# Seventeen mutations on a nanobody against a MoaD/ThiS family protein

The target is a MoaD/ThiS family protein from Burkholderiales.

Target sequence: MSLPNDPDDAPTSLSFTVTVNAQARTLPAASTLADLMALIGETSTATAPATATAVNGEFVPISRRAARTLREGDQVTCFQLIVGG

Starting nanobody sequence: QVQLQESGGGLVQAGGSLRLSCAASGSDSSHDRRTWYRQAPGKQREWVATMYSYGFTVYASSVEGRFTLSRDNAKNTVYLQMNSLKPEDTAVYYCNLYRDYAYYWGQGTQVTVSS

Predicted structure:
Amino acid sequence: MSLPNDPDDAPTSLSFTVTVNAQARTLPAASTLADLMALIGETSTATAPATATAVNGEFVPISRRAARTLREGDQVTCFQLIVGG
Amino acid sequence: QVQLQESGGGLVQAGGSLRLSCAASGSDSSHDRRTWYRQAPGKQREWVATMYSYGFTVYASSVEGRFTLSRDNAKNTVYLQMNSLKPEDTAVYYCNLYRDYAYYWGQGTQVTVSS
């Protein structure tokens, strides 16, 4: 606990920041893409038009969201799938 | 299967305090992560605060310094102490329990802050 006063080890190490459609969102450590989707209210199901997600430009399907751990600086893009056809 | 019950919501004057409870039944909470969210009328749900299974807490900037999480392990209950309440804190507050890739939600408890 008594680390040196180094700004690189500041209190933000217990949380991290991602962007969702260019808006910053702070998440607690170990959050996944599924956690992020729950936060923003986009808990798509197979029976409703799904929201598509990409992390750092790479598509992440719904089945992989719970396993996709996010890290500081990840860029998440959310799109409504029905619009893009 | 986990059941969550939020309680402690109500009407409070600005500047006042309120304590919310999130009690979990049928679950050993030593591995559980507890998160409070809130949703005001006509707005998107917003992250408020998270307590890790080992007691670490992280707060959204809008509530940091005013809200405090605590835990009673014997009662399997997480508390959100809300101080210096403002009208913009008015919302339905939801407790979420995350365990082993599954989310469990309570029904929500209404907090109304009036001047």

Every structure here is modelled and every binding outcome is computed from such models, not measured, so take each one as a prediction. Residues are numbered sequentially along each chain.

1. We begin in CDR1 of the binder, with the starting design as the reference. If you can, please tell me: with the R33Q variant, does the binder become less sticky toward the target? Result: Yes, it is predicted to be less sticky, so the reference stays. In the reference, R33 forms a salt bridge with the target's D35. Q33 has no reliably modelled position. Glutamine is polar but uncharged, so the likely reason is that it cannot replace that charge pairing.

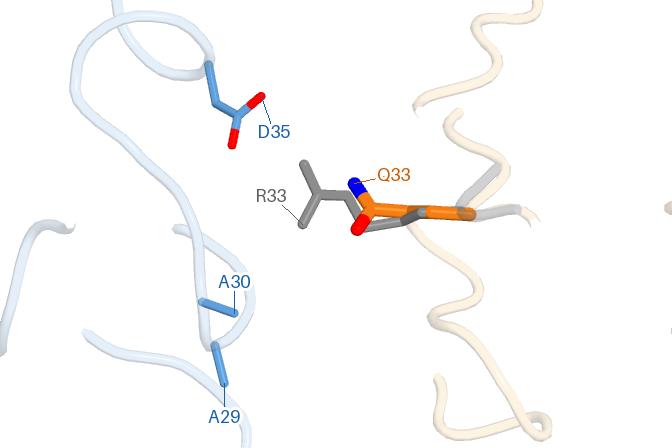
Close-up of R33Q laid onto the earlier design's pose, with the old side chain in gray, the new one in orange and target residues A29, A30 and D35 in blue. Each close-up shows one of several predicted models, with close polar atoms joined by dashes; the text counts only contacts that most of the models share.

2. Now to CDR2, where V58 sits. How does the V58E variant stack up against the reference on binding? Result: Behind it, by prediction, and V58 is kept. The valine packs against the target's L14 and S15, while the model cannot place E58 with confidence. A plausible reason is that a charged side chain is a poor match for greasy L14.

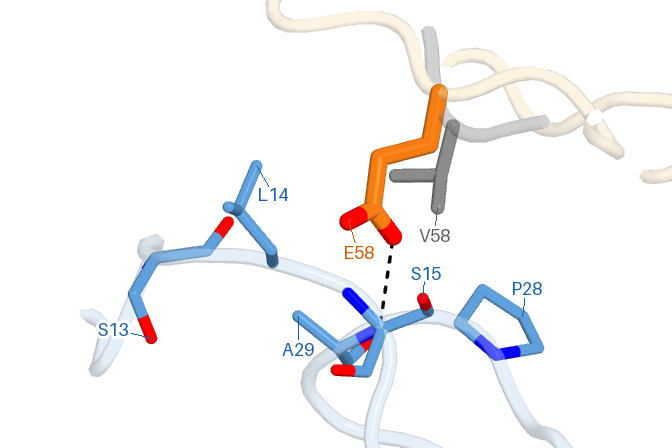
Close-up of V58E near target residues S13, L14, S15, P28 and A29.

3. This round makes two mutations in CDR3 together, Y98W and Y103R. Do they push the affinity of the binder up or down? Result: Down, the prediction says, and neither is carried forward. Y98 has no steady target contact to lose. Y103 has plenty: it packs on the target's A34, D35 and A38, and its side chain hydrogen-bonds to D35 and to the backbone of A34 and D35. Neither new side chain is placed confidently. Losing the tyrosine's contacts may be the cause, but the pair cannot tell us which mutation does the harm.

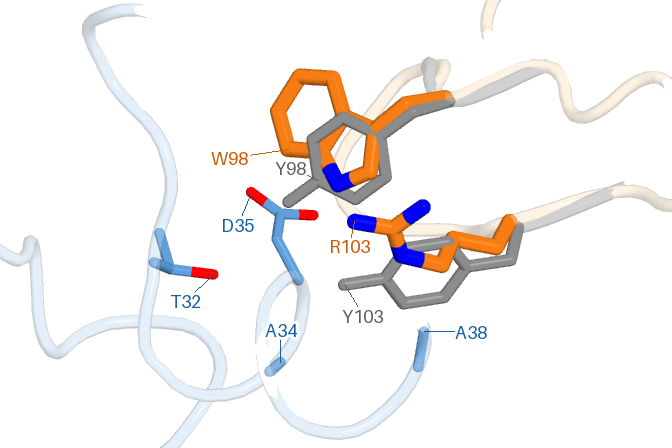
Close-up of Y98W and Y103R laid onto the earlier design's pose, near target residues T32, A34, D35 and A38.

4. Another pair: Y54S in CDR2 and Y98L in CDR3. If you can, please tell me: does the binder become less sticky with both in place? Result: No, it is predicted to become far stickier, and both mutations enter the reference. The contacts hardly explain so large a gain. Position 54 has no steady target contact before or after, and L98 only grazes the target's D35. Elsewhere, the binder's framework residue Q44 now packs on the target's R25. Since the two mutations arrive together, neither can claim the credit.

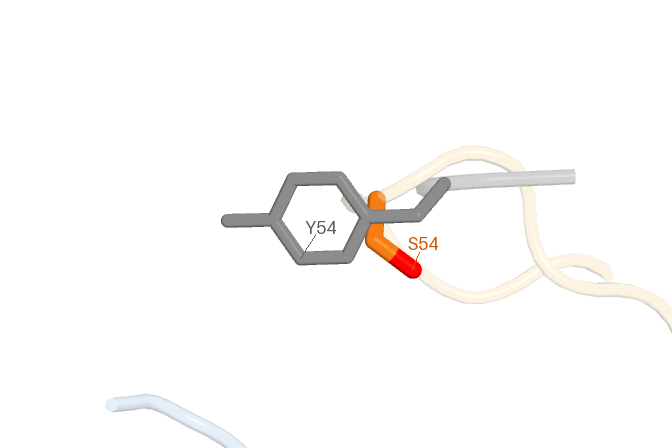
Close-up of Y54S, where no target residue lies close enough to be drawn.

5. With S54 and L98 in the reference, we return to CDR3. How does the Y103F variant stack up on binding? Result: Far behind, according to the prediction, so Y103 stays. The reference tyrosine packs on the target's A34, D35 and A38, and its side chain hydrogen-bonds to D35 and to D35's backbone. F103 has no dependable modelled position. Phenylalanine keeps the aromatic ring but lacks the hydroxyl, so the lost hydrogen bonding is the likely reason.

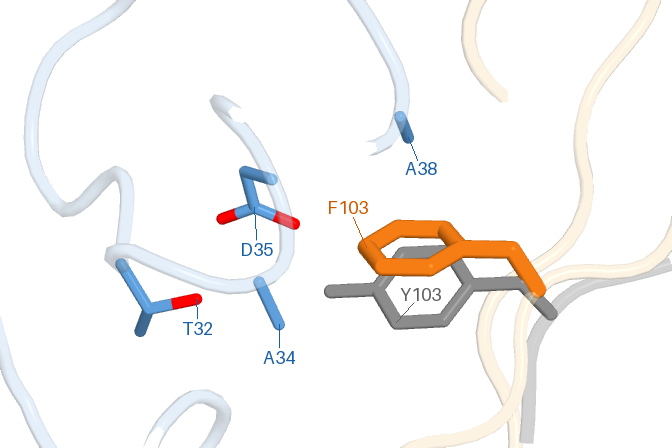
Close-up of Y103F laid onto the earlier design's pose, near target residues T32, A34, D35 and A38.

6. Here V58P in CDR2 is joined by Y103S in CDR3. I'd welcome your opinion: does the pair push affinity up or down? Result: Down, and by a large predicted margin, so both are dropped. V58 packs on the target's L14, and Y103 holds the contacts with A34, D35 and A38 that we have just met. The model is unsure where either replacement sits. Serine has a hydroxyl but no aromatic ring, which may matter, though the round does not separate its effect from proline's.

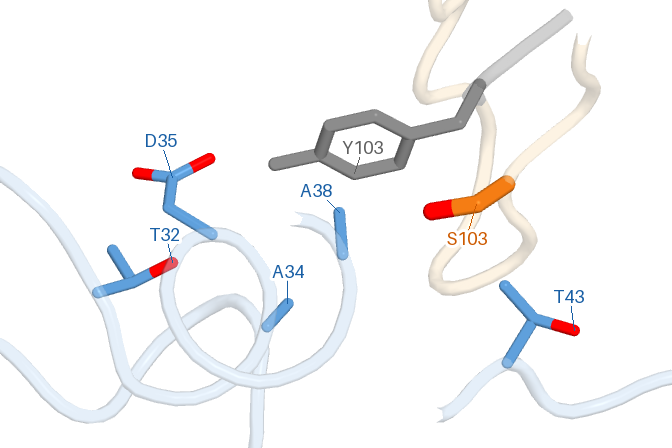
Close-up of Y103S near target residues T32, A34, D35, A38 and T43.

7. What if position 58 receives something large and aromatic? Please tell me whether V58W makes the binder less sticky. Result: Yes, far less sticky in the prediction, and the valine remains. V58 packs on the target's L14, whereas W58 cannot be positioned with confidence. Tryptophan is hydrophobic, so greasiness alone does not seem to be enough here; its much greater size is the probable problem.

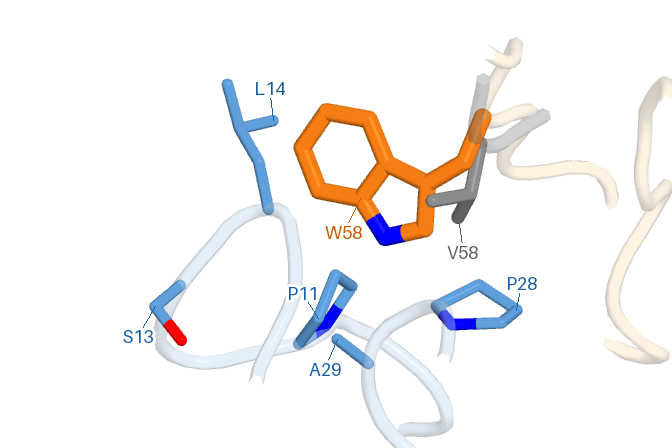
Close-up of V58W near target residues P11, S13, L14, P28 and A29.

8. Two CDR3 mutations come together, Y101K and Y103F. How does this variant stack up against the reference? Result: Far behind, as modelled, and neither is kept. Y101 packs on the target's A66, and Y103 packs on and hydrogen-bonds around D35. Neither replacement has a trustworthy position. Y103F alone is already predicted to cost a great deal in round 5, so it may account for the drop; what lysine does at 101 remains unknown.

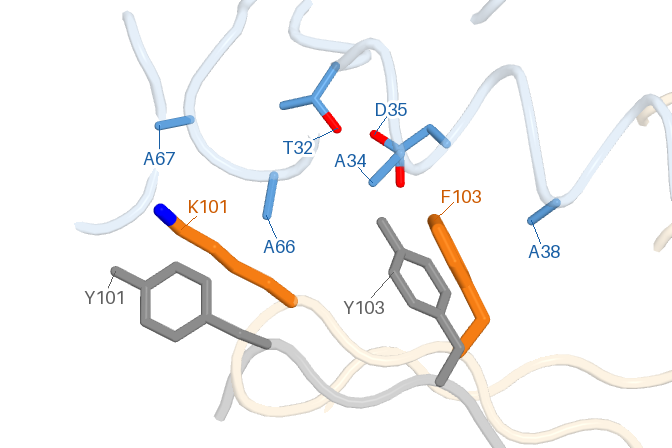
Close-up of Y101K and Y103F laid onto the earlier design's pose, near target residues T32, A34, D35, A38, A66 and A67.

9. Back to CDR2. Does Y52H push the affinity of the binder up or down? Result: Neither direction, it seems from the prediction, and the reference is unchanged. The side chain of Y52 hydrogen-bonds to the backbone of the target's A29. H52 makes no steady contact, and the modelled pose shifts. The likely reading is that this single hydrogen bond contributes little overall.

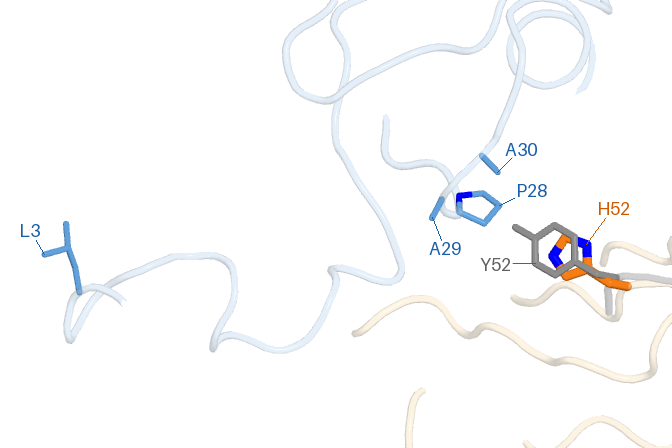
Close-up of Y52H near target residues L3, P28, A29 and A30.

10. Position 101 in CDR3 now gets a mutation of its own. Does Y101D leave the binder less sticky toward the target? Result: No, it is predicted to be stickier, and D101 joins S54 and L98 in the reference. Yet the listed contact is the same before and after: Y101 packs on the target's A66, and so does D101. The contacts therefore do not explain the gain.

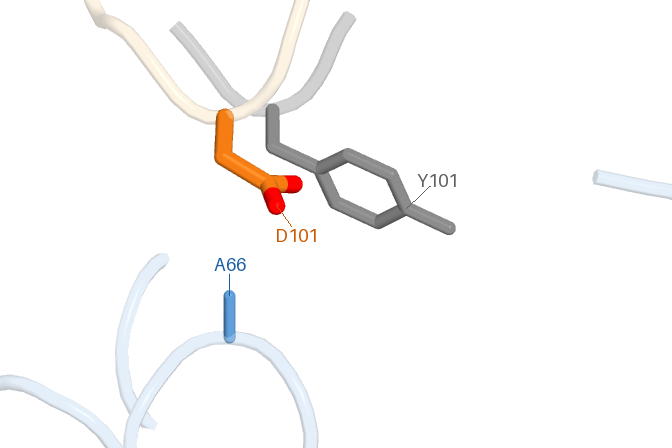
Close-up of Y101D near target residue A66.

11. Does the new reference change the answer at position 103? How does Y103F stack up this time? Result: Far behind once more, in the prediction, and Y103 is retained. The tyrosine still packs on the target's A34, D35 and A38 and still hydrogen-bonds to D35, side chain and backbone. F103 again lacks a confident placement. The missing hydroxyl remains the simplest explanation, now on a second background.

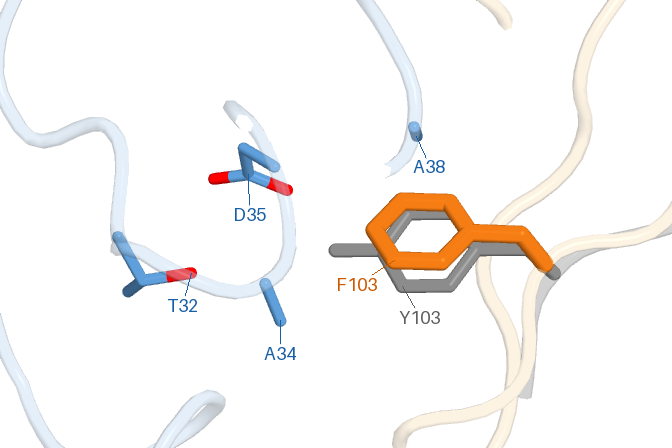
Close-up of Y103F laid onto the earlier design's pose, near target residues T32, A34, D35 and A38.

12. Let us pair Y103F with F56E, a CDR2 mutation. Would you say affinity goes up or down? Result: Down, by prediction, and both are left out. F56 packs on the target's L3, while E56 has no steady contact. This time F103 is placed, and it is informative: it still packs on the target's A34 and A38, but its hydrogen bonds to D35 are gone. That fits the idea that the ring alone is not enough, although F56E may share the blame.

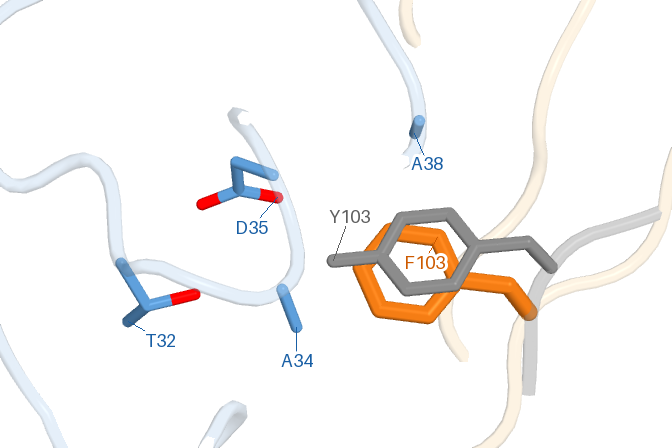
Close-up of Y103F, from the pair with F56E, near target residues T32, A34, D35 and A38.

13. We revisit CDR1 with a smaller side chain. Does R33A make the binder less sticky? Result: Yes, far less sticky as predicted, and the arginine stays. R33 makes its salt bridge with the target's D35; A33 has no confident position. Alanine, like the glutamine of round 1, carries no charge, so losing the partner for D35 is again the likely cause.

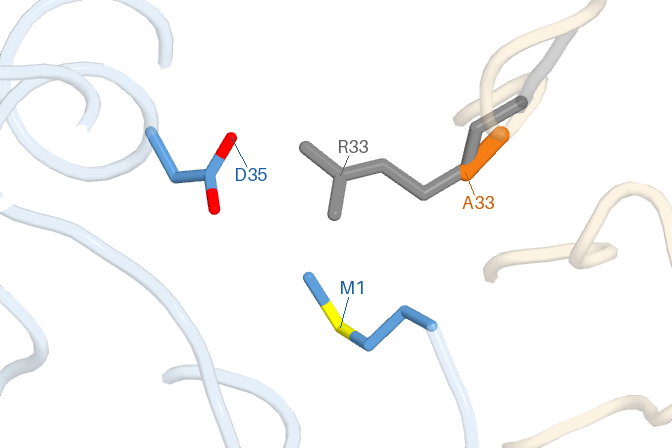
Close-up of R33A laid onto the earlier design's pose, near target residues M1 and D35.

14. Position 52 in CDR2 returns, now with an acidic residue. How does Y52E stack up against the reference? Result: Ahead of it, in the prediction, so E52 joins S54, L98 and D101. The Y52 side chain's hydrogen bond to the backbone of the target's A29 disappears, and E52 makes no steady contact in its place. The contacts show a loss, not a reason for the gain.

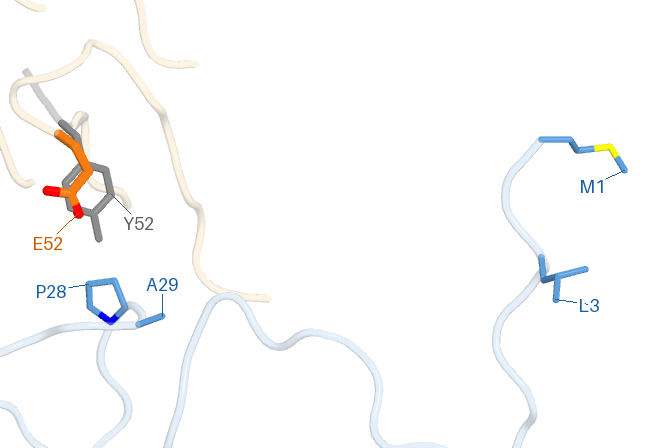
Close-up of Y52E near target residues M1, L3, P28 and A29.

15. Next is T50R, also in CDR2. Does it push affinity up or down? Result: Down, the prediction says, so T50 remains. This may surprise you. T50 has only a faint contact with the target's P28, while R50 packs on P28, hydrogen-bonds to S31 and forms a salt bridge with D35. The binder's W47 even gains a hydrogen bond to the backbone of T26. Perhaps a second arginine is redundant at D35, which R33 already engages.

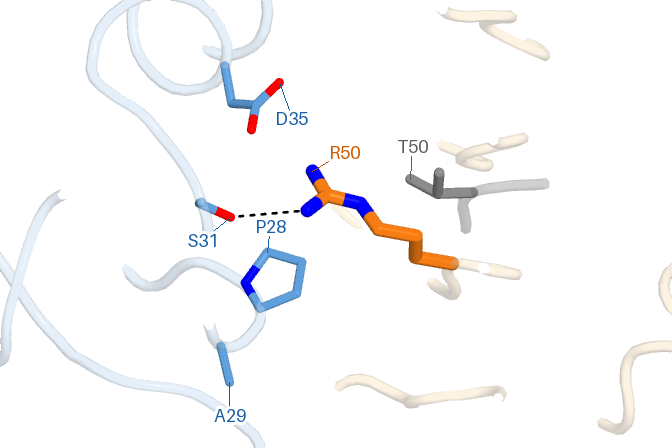
Close-up of T50R near target residues P28, A29, S31 and D35.

16. What happens if we restore the original tyrosine at 101? Tell me whether D101Y makes the binder less sticky. Result: No, about equally sticky by prediction, and D101 is kept. Both side chains pack on the target's A66, and the binder's F56 now also packs on L14. The advantage aspartate shows in round 10 does not reappear here, so it should be held loosely.

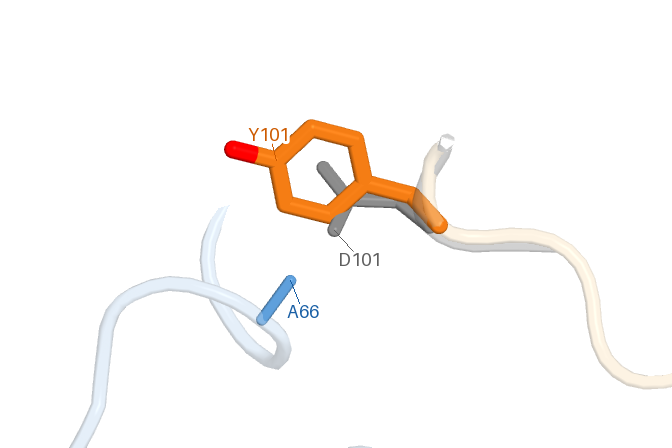
Close-up of D101Y near target residue A66.

17. One more substitution at that position: how does D101S stack up against the reference? Result: Roughly level, as computed, and the reference stands. D101 packs on the target's A66, while S101 has no steady contact. That contact probably adds little.

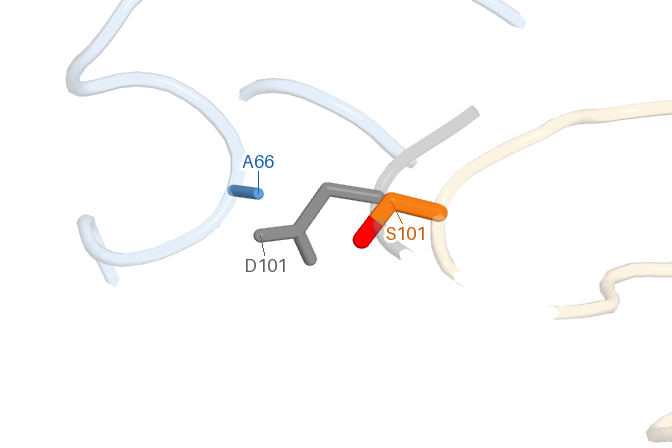
Close-up of D101S near target residue A66.

The overall best is therefore the reference set in round 14, carrying Y52E, Y54S, Y98L and Y101D. Its binding is predicted to be far better than the starting design's.

Final nanobody sequence: QVQLQESGGGLVQAGGSLRLSCAASGSDSSHDRRTWYRQAPGKQREWVATMESSGFTVYASSVEGRFTLSRDNAKNTVYLQMNSLKPEDTAVYYCNLLRDDAYYWGQGTQVTVSS

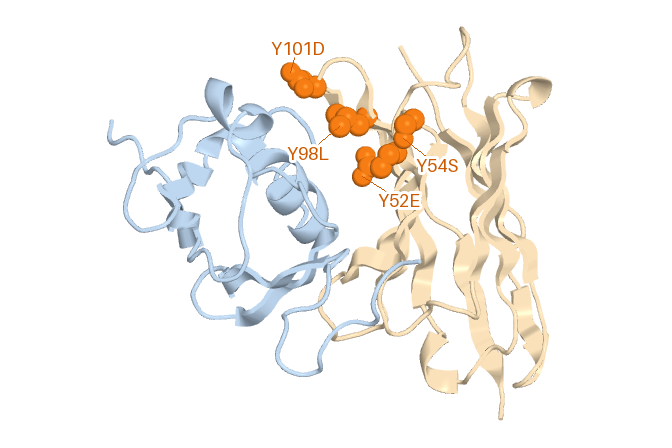
The whole final complex, with the target in pale blue, the binder in pale orange and the side chains that differ from the start as orange spheres.

What does this target want from a binder? The predictions favor two anchors on the target's D35. Position 33 needs a positive charge: both uncharged replacements fall behind. Position 103 needs tyrosine, with its ring and its hydroxyl; phenylalanine alone fails on two backgrounds, while arginine and serine were tried only in pairs. Position 58 favors a modest greasy side chain against L14. Avoid charge or great bulk there; proline is doubtful, as it was never tested alone.

Around these, the modelled framework supplies support that no round tests: Y37 and R45 on L39, Q44 on Q23 and R25, W47 along S15 and T26 to P28, and W105 on A38. Keeping them is the cautious choice.

Other positions are more forgiving. At 101, tyrosine, aspartate and serine come out level on the latest reference. At 52, glutamate is favored and histidine is neutral, for reasons the contacts do not reveal. Serine at 54 and leucine at 98 are favored as a pair only. At 50, avoid arginine: added contacts do not guarantee better predicted binding.